# Editing a minibinder against Lactococcus arsenate reductase

Target, arsenate reductase from Lactococcus: MIKLYYRKHSKASKDAIEWFKQQNLDINIQNINSISEGDIFQSLYLSDIDVPYILRRGLAFFFLYAEEKKAKELRFSESLAYLEKKPYLLRDPIIISSDSSLIGYNEAKLKKLLKV

Starting binder: SSAALSEEFFRRFLAVLKSEELREMFEKAYEELKNGEISEEEFEKKKAEVVAEAKKELKELDEEYRAAA

Predicted complex (target, then binder):
């Protein structure tokens, strides 16, 4: 089952949802605020992206909205839970299948995810 | 700078998430799902177990990082 985590009022999220609708595919669509640690892990694990592509606007957004002191004291072991509690830090959409992930809207990469 | 420090943080973080041990655990669970041996619900539980193991490995990194600081 393909899962799509969207953000309300996001053009990229809307474009991705419309793309899948045009493919006549039944996918699981959820608000990004409901993303779990497990799906955050899977999106990072399956992605071929550099650090911090999963975060909105790179690291600047992370420091600006997470309070500088808290972000500097954030332990590696706490990071997945931190992102789960603060999904506003994540890029949208996040699209996960069982063997691949895509962050952001990219039609060419979506076609590769469907292996067509 | 703080940007360089944050980039190193996430690089180390991702390296743990993509470790060979976690890869073997995740891929085993994925193969079981693909072969129909487990349900999607069971796969989510196994994924949670992989996340728990990841947190244990990240705690080791926490200690290493703080000792270097």
């Amino acid at each position: 089952m393909i899962k799509l985590y969207y953000r309300k009022h996001s053009k990229a999220s809307k474009d991705a949802i419309e793309w899948f609708k045009q493919q006549n595919l039944d996918i699981n669509i959820q608000n990004i605020n409901s993303i779990s640690e497990g799906d955050i892990f899977q999106s990072l694990y399956l992605s071929d992206i550099d650090v911090p592509y999963i975060l909105r606007r790179g690291l600047a957004f992370f420091f600006l909205y997470a309070e500088e002191k808290k972000a500097k004291e954030l332990r590696f072991s706490e990071s997945l839970a931190y992102l789960e509690k603060k999904p506003y830090l994540l890029r949208d959409p996040i699209i996960i299948s069982s063997d691949s992930s895509l962050i952001g809207y990219n039609e060419a990469k979506l076609k590769k995810l469907l292996k067509v | 700078s703080s940007a360089a420090l944050s980039e190193e943080f996430f690089r180390r973080f991702l390296a743990v998430l993509k470790s060979e041990e976690l890869r073997e655990m995740f891929e085993k669970a994925y193969e079981e799902l693909k072969n129909g041996e487990i349900s999607e619900e069971e796969f989510e539980k196994k994924k949670a177990e992989v996340v728990a193991e990841a947190k244990k490995e990240l705690k080791e990194l926490d200690e290493e990082y703080r000792a270097a600081a």

Every structure and outcome described here is a computed prediction, not an experimental measurement.

## Trial 1: E7Y and V50Y

Problem. In the starting binder, our first working design, Glu7 on helix 1 grazes target Val51 and Leu59, while Val50 on helix 3 rests against target Phe41. Do E7Y and V50Y make predicted binding less effective?

Solution. Yes, far less effective, and both are discarded. No reliable bound arrangement emerges. A bulky Tyr50 may crowd target Phe41, but the two edits' effects cannot be separated.

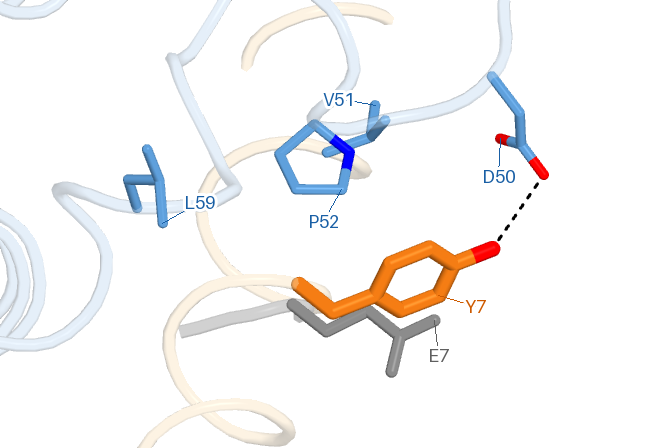
E7Y near target Val51 and Leu59, with the old side chain gray, the new one orange and target residues blue. The close-ups each come from a single predicted structure, whose polar contacts are dashed; the description keeps to bonds found in a majority of the models.

## Trial 2: L33N

Problem. Binder Leu33, on helix 2, has no lasting contact with the target. After L33N, is the binder expected to attach better?

Solution. No, predicted attachment is about as before, and leucine stays. Asparagine makes no lasting contact either, which probably explains why the change in polarity matters little.

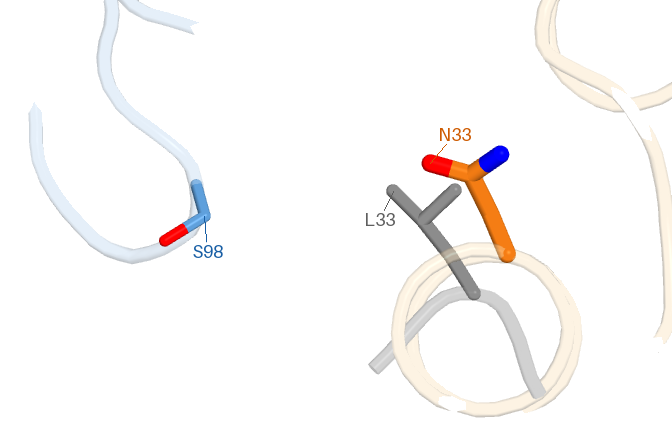
L33N, shown with target Ser98.

## Trial 3: S2R and D62A

Problem. Binder Ser2, on helix 1, lacks a regular partner. Asp62, on helix 3, lies against target Arg75 and Phe76 and hydrogen-bonds to the backbone of Phe76 and Ser77 and to the Ser77 side chain. Would S2R with D62A count as affinity-maturing in the model?

Solution. No, predicted affinity erodes sharply, and neither edit is kept. The binder cannot be placed with confidence. Alanine's methyl group cannot accept hydrogen bonds, a plausible cause, although S2R may contribute.

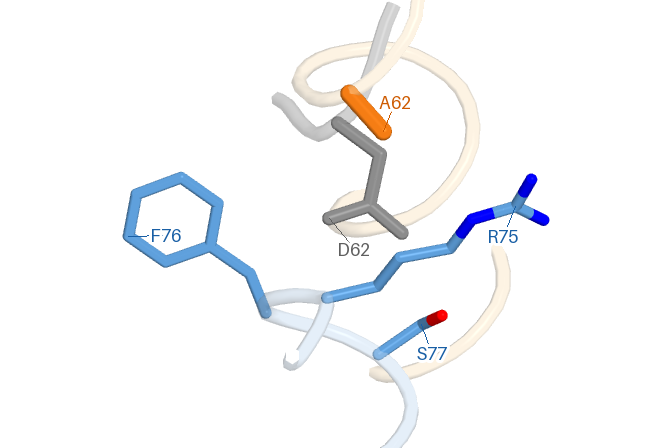
D62A overlaid on the earlier design's pose, with target Arg75, Phe76 and Ser77.

## Trial 4: F26I and D62Q

Problem. Binder Phe26, on helix 2, leans on target Gln42 and Tyr45, while binder Asp62 hydrogen-bonds to target Phe76 and Ser77. Do F26I and D62Q render modelled binding less effective?

Solution. Yes, predicted binding is much poorer, so the working design stands. The pose becomes uncertain. Isoleucine lacks the broad aromatic face, and glutamine is longer than aspartate and uncharged, so either could spoil the fit.

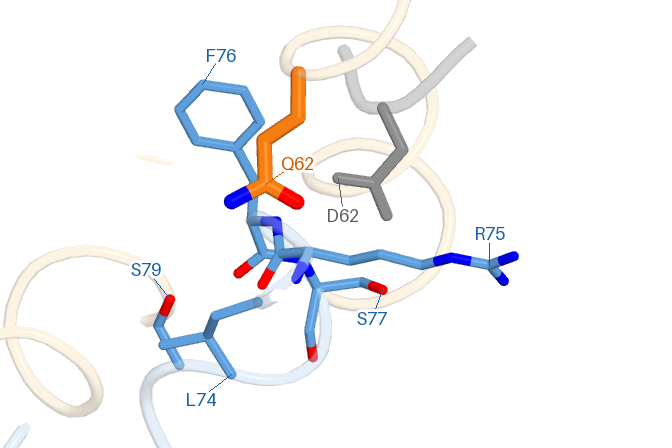
D62Q superimposed on the earlier design's pose, near target Arg75, Phe76 and Ser77.

## Trial 5: L61N and D62R

Problem. On binder helix 3, Leu61 touches target Phe76, next to the hydrogen bonds made by binder Asp62. Can you say whether L61N with D62R improves predicted attachment?

Solution. It does not: the binder is expected to attach far less well, and both edits are dropped. No dependable complex is found. Asparagine offers the target's ring less hydrophobic surface, while arginine replaces a short acceptor with a long donor. Both may matter.

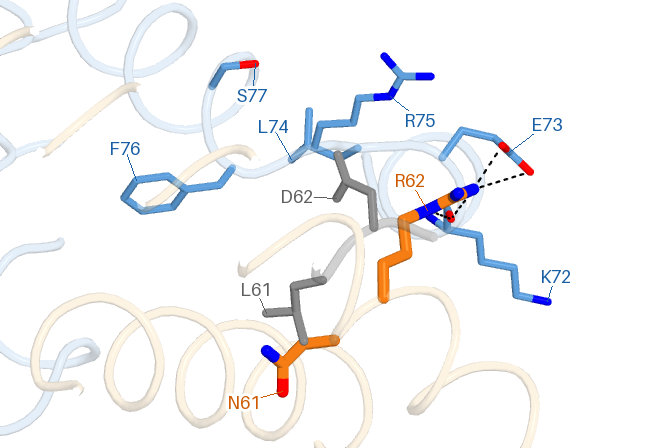
L61N and D62R beside the target stretch from Lys72 to Ser77.

## Trial 6: K47E

Problem. Binder Lys47, on helix 3, forms a salt bridge with target Asp39, hydrogen-bonds to Gln42 and lies against Gly38 and Gln42. It also sits near the like charge of target Lys3. Would K47E be predicted to mature affinity?

Solution. No, computed affinity falls steeply, and lysine stays. The variant has no convincing pose. Charge reversal probably turns attraction to target Asp39 into repulsion, outweighing any benefit near Lys3.

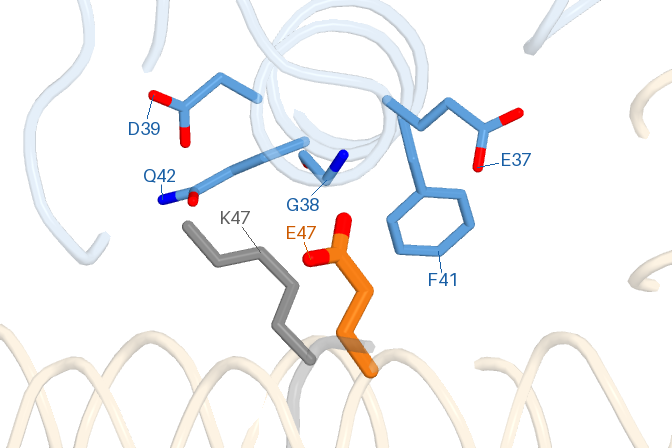
K47E laid onto the earlier design's pose, with target Glu37, Gly38, Asp39 and Gln42.

## Trial 7: L61N and Y65H

Problem. Binder Leu61 and Tyr65, a turn apart on helix 3, both press against target Phe76. Are L61N and Y65H expected to make binding less effective?

Solution. Yes, far less effective in the model, and neither is retained. The binding geometry is unresolved. Both edits reduce the hydrophobic surface available to target Phe76, which may explain the loss, though their shares are unknown.

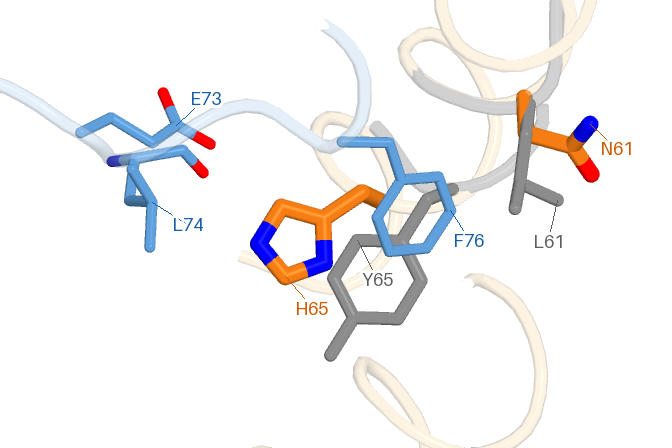
L61N and Y65H with target Glu73, Leu74 and Phe76.

## Trial 8: E27R

Problem. Binder Glu27, on helix 2, hydrogen-bonds to target Tyr45. After E27R, does the modelled binder attach better than before?

Solution. No, it is predicted to attach about as well, and glutamate remains. Arg27 finds no steady partner, suggesting that the lost bond is worth little, perhaps because water can replace it.

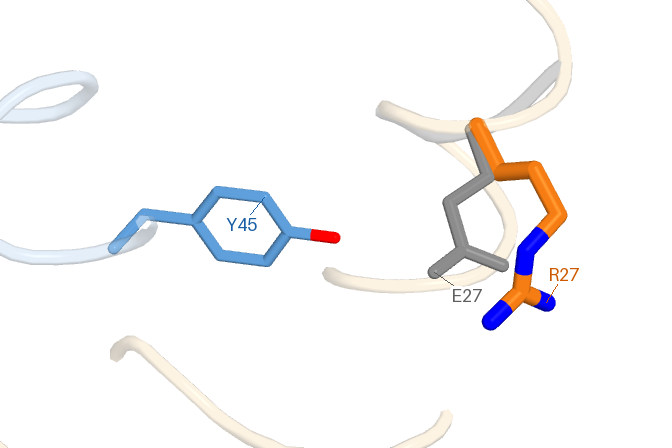
E27R, shown with target Tyr45.

## Trial 9: R12E

Problem. Binder Arg12, on helix 1, rests on target Phe76. Would the model class R12E as affinity-maturing?

Solution. No, predicted affinity stays roughly flat, and the edit is set aside. Glu12 touches the same ring, so this contact probably depends on the side chain's carbon stem more than its charge.

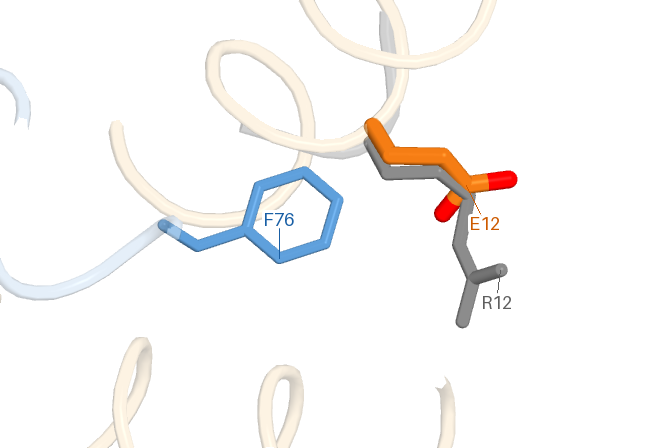
R12E beside target Phe76.

## Trial 10: K18L and V50F

Problem. Binder Lys18, on helix 1, lies along target Tyr45 and hydrogen-bonds to the Ser47 backbone. Binder Val50 meets target Phe41. Do K18L and V50F make computed binding less effective?

Solution. Yes, the predicted loss is large, and both are rejected. No trustworthy pose results. Leucine's side chain cannot donate a hydrogen bond, and phenylalanine may overfill valine's space, but neither explanation is tested alone.

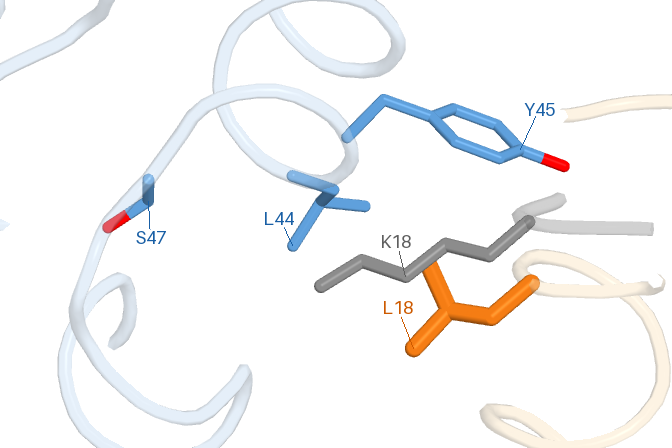
K18L with target Leu44, Tyr45 and Ser47.

## Trial 11: F9R

Problem. Binder Phe9, on helix 1, sits against target Arg75 and Phe76. After F9R, is the binder predicted to attach better?

Solution. Yes, it attaches better in the model, and F9R enters the working design. Arg9 keeps contact with target Phe76 and adds a salt bridge to Glu73, while binder Arg12 loses its contact with that ring. Arginine likely suits this site because its long stem can pack while its tip reaches an acidic partner.

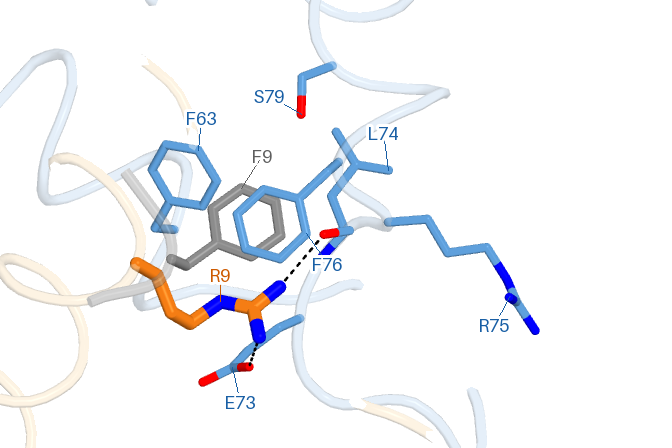
F9R among target Phe63, Glu73, Arg75 and Phe76.

## Trial 12: L58F

Problem. Binder Leu58, on helix 3, contacts target Phe76 and Ser77. Would L58F be expected to mature affinity?

Solution. No, it greatly erodes predicted affinity and is not adopted. Phe58 touches the same residues, so the contacts do not explain the drop. The rigid ring may simply fit less well than leucine.

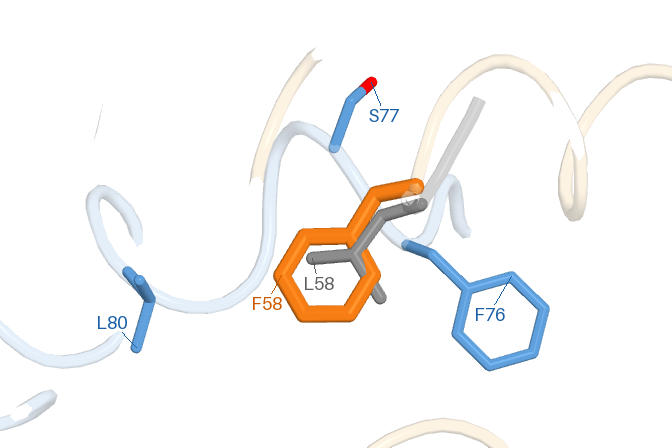
L58F with target Phe76, Ser77 and Leu80.

## Trial 13: S6E and R23K

Problem. Binder Ser6, on helix 1, only brushes target Ala60, Phe63 and Leu64. Binder Arg23, on helix 2, lies against target Tyr45. Do S6E and R23K render predicted binding less effective?

Solution. No, modelled binding is more effective, and both join F9R in the working design. Glu6 settles against target Ala60 and Phe63, and Lys23 still meets Tyr45. Binder Phe10 gains contact with target Val51, and binder Phe13 with target Phe62, while binder Glu27 loses its bond to Tyr45. Closer packing along helix 1 may explain the gain, but neither edit can take sole credit.

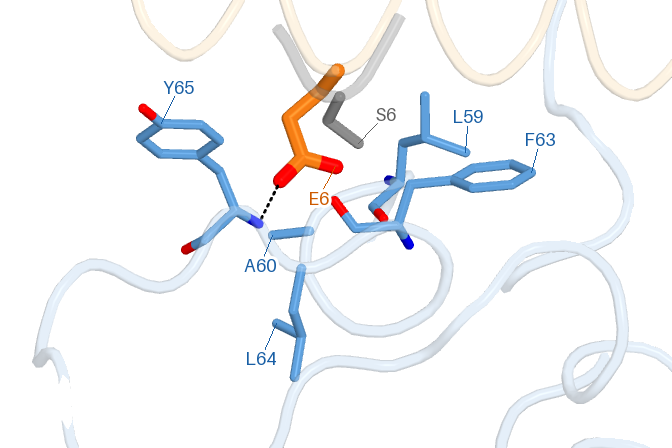
S6E near target Ala60, Phe63 and Leu64.

## Trial 14: L58F

Problem. With S6E and R23K in place, binder Leu58 still lies against target Phe76 and Ser77. Does L58F improve modelled attachment in this setting?

Solution. No, the binder is predicted to attach far less well, and leucine stays. Phe58 keeps the same partners, but binder Leu14 loses contact with target Leu44. The larger ring may shift how the whole helical bundle sits.

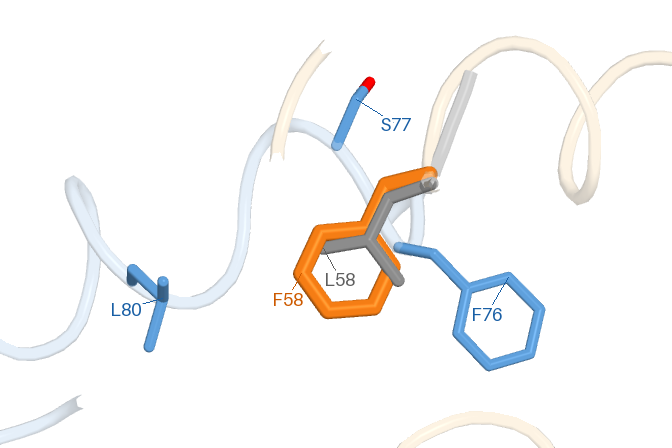
L58F beside target Phe76, Ser77 and Leu80.

## Trial 15: E27D and L58F

Problem. Binder Glu27 now only skims target Tyr45, while binder Leu58 contacts target Phe76 and Ser77. Would E27D with L58F be an affinity-maturing change in the model?

Solution. No, computed affinity drops heavily, and the pair is discarded. Both positions keep their contacts, but binder Phe13 parts from target Phe62. L58F is the likely cause, since it produces a large loss alone in this same design.

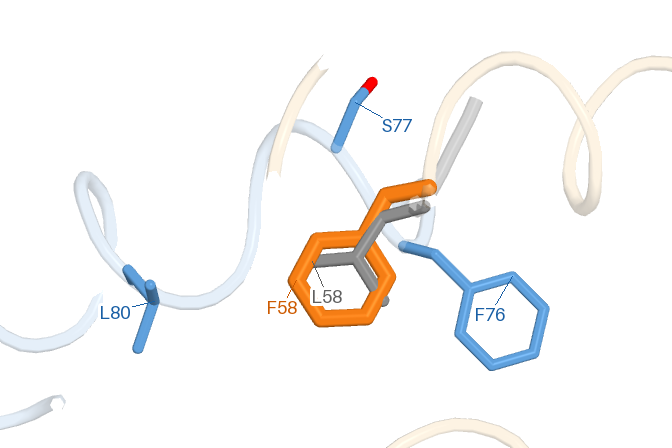
L58F near target Phe76, Ser77 and Leu80.

## Trial 16: L14W

Problem. Binder Leu14, on helix 1, touches target Leu44. Is L14W predicted to make the binder less effective?

Solution. Yes, expected binding is much weaker, so Leu14 remains. Trp14 reaches target Leu44, Ile49 and Val51, and binder Lys18 gains a hydrogen bond to the target's Tyr45 backbone. However, binder Phe13 loses target Leu44 and Leu80, and binder Glu6 loses target Phe63. The bulky indole seems to win its contacts by displacing more valuable ones.

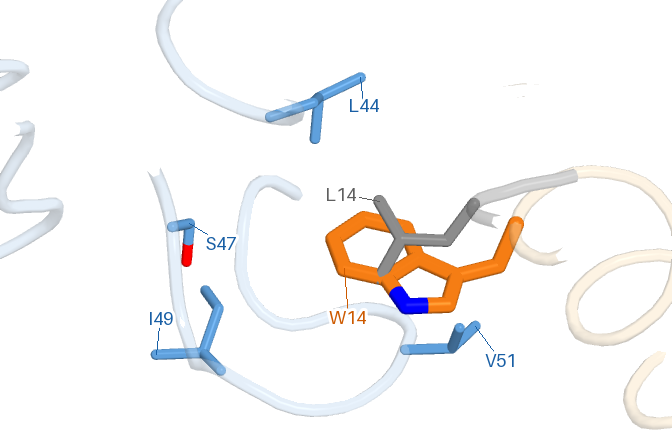
L14W among target Leu44, Ser47, Ile49 and Val51.

## Trial 17: D62R

Problem. Binder Asp62 touches target Arg75 and hydrogen-bonds to Phe76 and Ser77, at the start of a target helix. After D62R alone, is attachment expected to improve?

Solution. No, predicted attachment is far poorer, and aspartate is retained. The model finds no secure placement. The start of a helix exposes backbone NH groups that suit a carboxylate. Arginine's side chain cannot accept their hydrogen bonds and may also repel target Arg75.

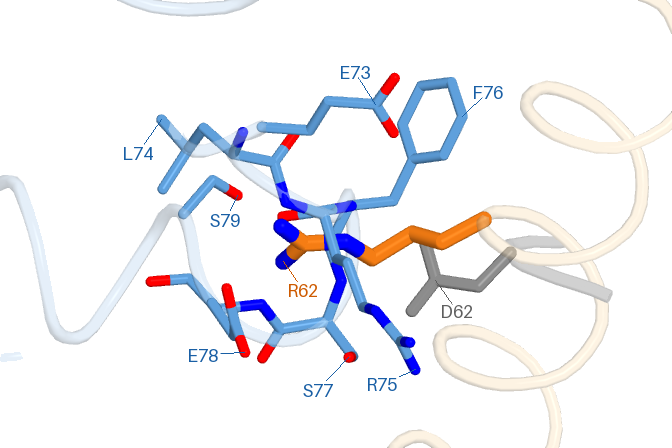
D62R placed on the earlier design's pose, with the target stretch from Glu73 to Ser79.

## Trial 18: E27D

Problem. Binder Glu27 makes only glancing contact with target Tyr45. Would E27D alone mature the computed affinity?

Solution. No, predicted affinity is about level, and the working design is unchanged. Asp27 hydrogen-bonds to target Tyr45, while binder Tyr30 loses its hydrogen bond to target Ser98. These changes may cancel, or both may be minor.

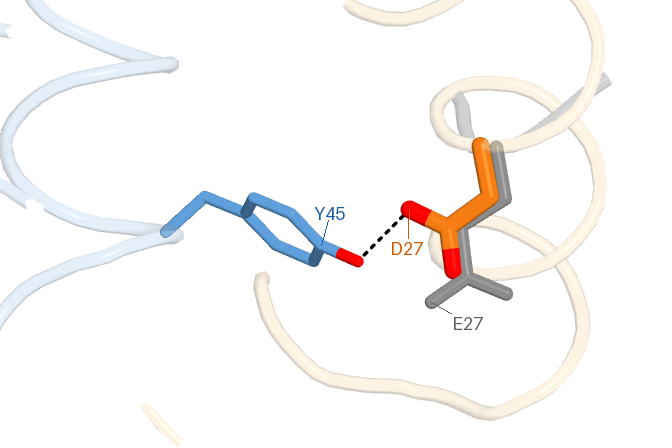
E27D beside target Tyr45.

## Trial 19: E40Q

Problem. Binder Glu40, on helix 3, just reaches target Met1. Does E40Q render modelled binding less effective?

Solution. No, it is predicted to be about equally effective, and the edit is not carried forward. Gln40 still only grazes Met1, so its charge probably matters little. Elsewhere, binder Leu5 and Glu6 gain contact with target Leu64, including a backbone hydrogen bond with Glu6, while binder Phe10 and Phe13 lose target Val51 and Phe62, respectively.

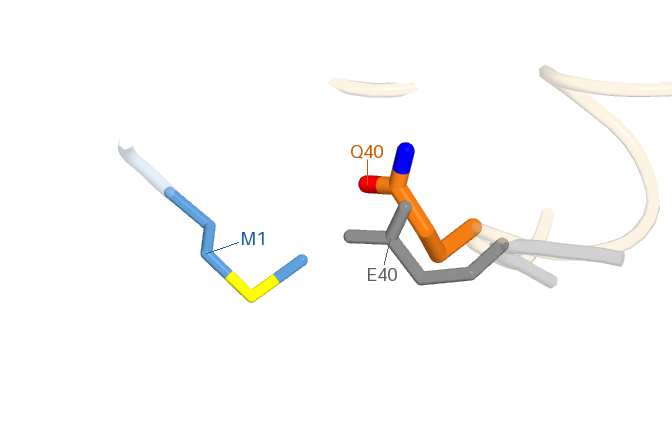
E40Q, shown with target Met1.

## The design with S6E, F9R and R23K

The best design overall carries these three edits and is predicted to bind far better than the starting binder.

Final sequence: SSAALEEERFRRFLAVLKSEELKEMFEKAYEELKNGEISEEEFEKKKAEVVAEAKKELKELDEEYRAAA

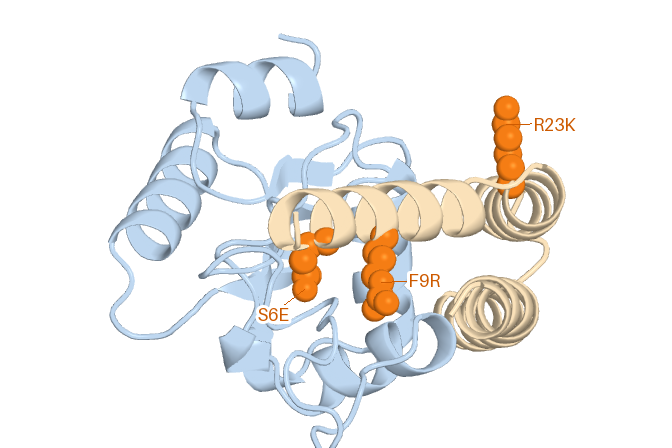
The whole final complex, with the target pale blue, the binder pale orange and the side chains from S6E, F9R and R23K as orange spheres.

## What this target wants from a binder

The predictions favor surrounding target Phe76 with binder Phe13, Leu58, Leu61 and Tyr65, while a short acceptor, Asp62, bonds to the start of that target helix. Binder Phe13, Leu14, Leu17, Val50 and Val51 cover the hydrophobic patch at target Phe41 and Leu44. Binder Lys18, Lys23 and Phe26 meet target Tyr45, and a positive side chain at binder position 47 complements target Asp39.

Along helix 1, the predictions favor long, charged side chains that can also pack: Arg9, and Glu6 as tested together with Lys23. In the final complex, Arg9 lies against target Phe63 and Phe76 without its earlier salt bridge, so that bridge may not be the whole reason it helps. The single edits at binder positions 12, 27, 33 and 40 make little difference.

The predictions argue against large aromatic rings at binder positions 14 and 58 and against charge reversal at 47 or 62. Aromatics at 50 and asparagine at 61 also look unfavorable, though they appear only in paired edits. Overall, the favored binder keeps its well-fitting leucines and its polar anchors, since added bulk can cost predicted affinity even when it makes new contacts.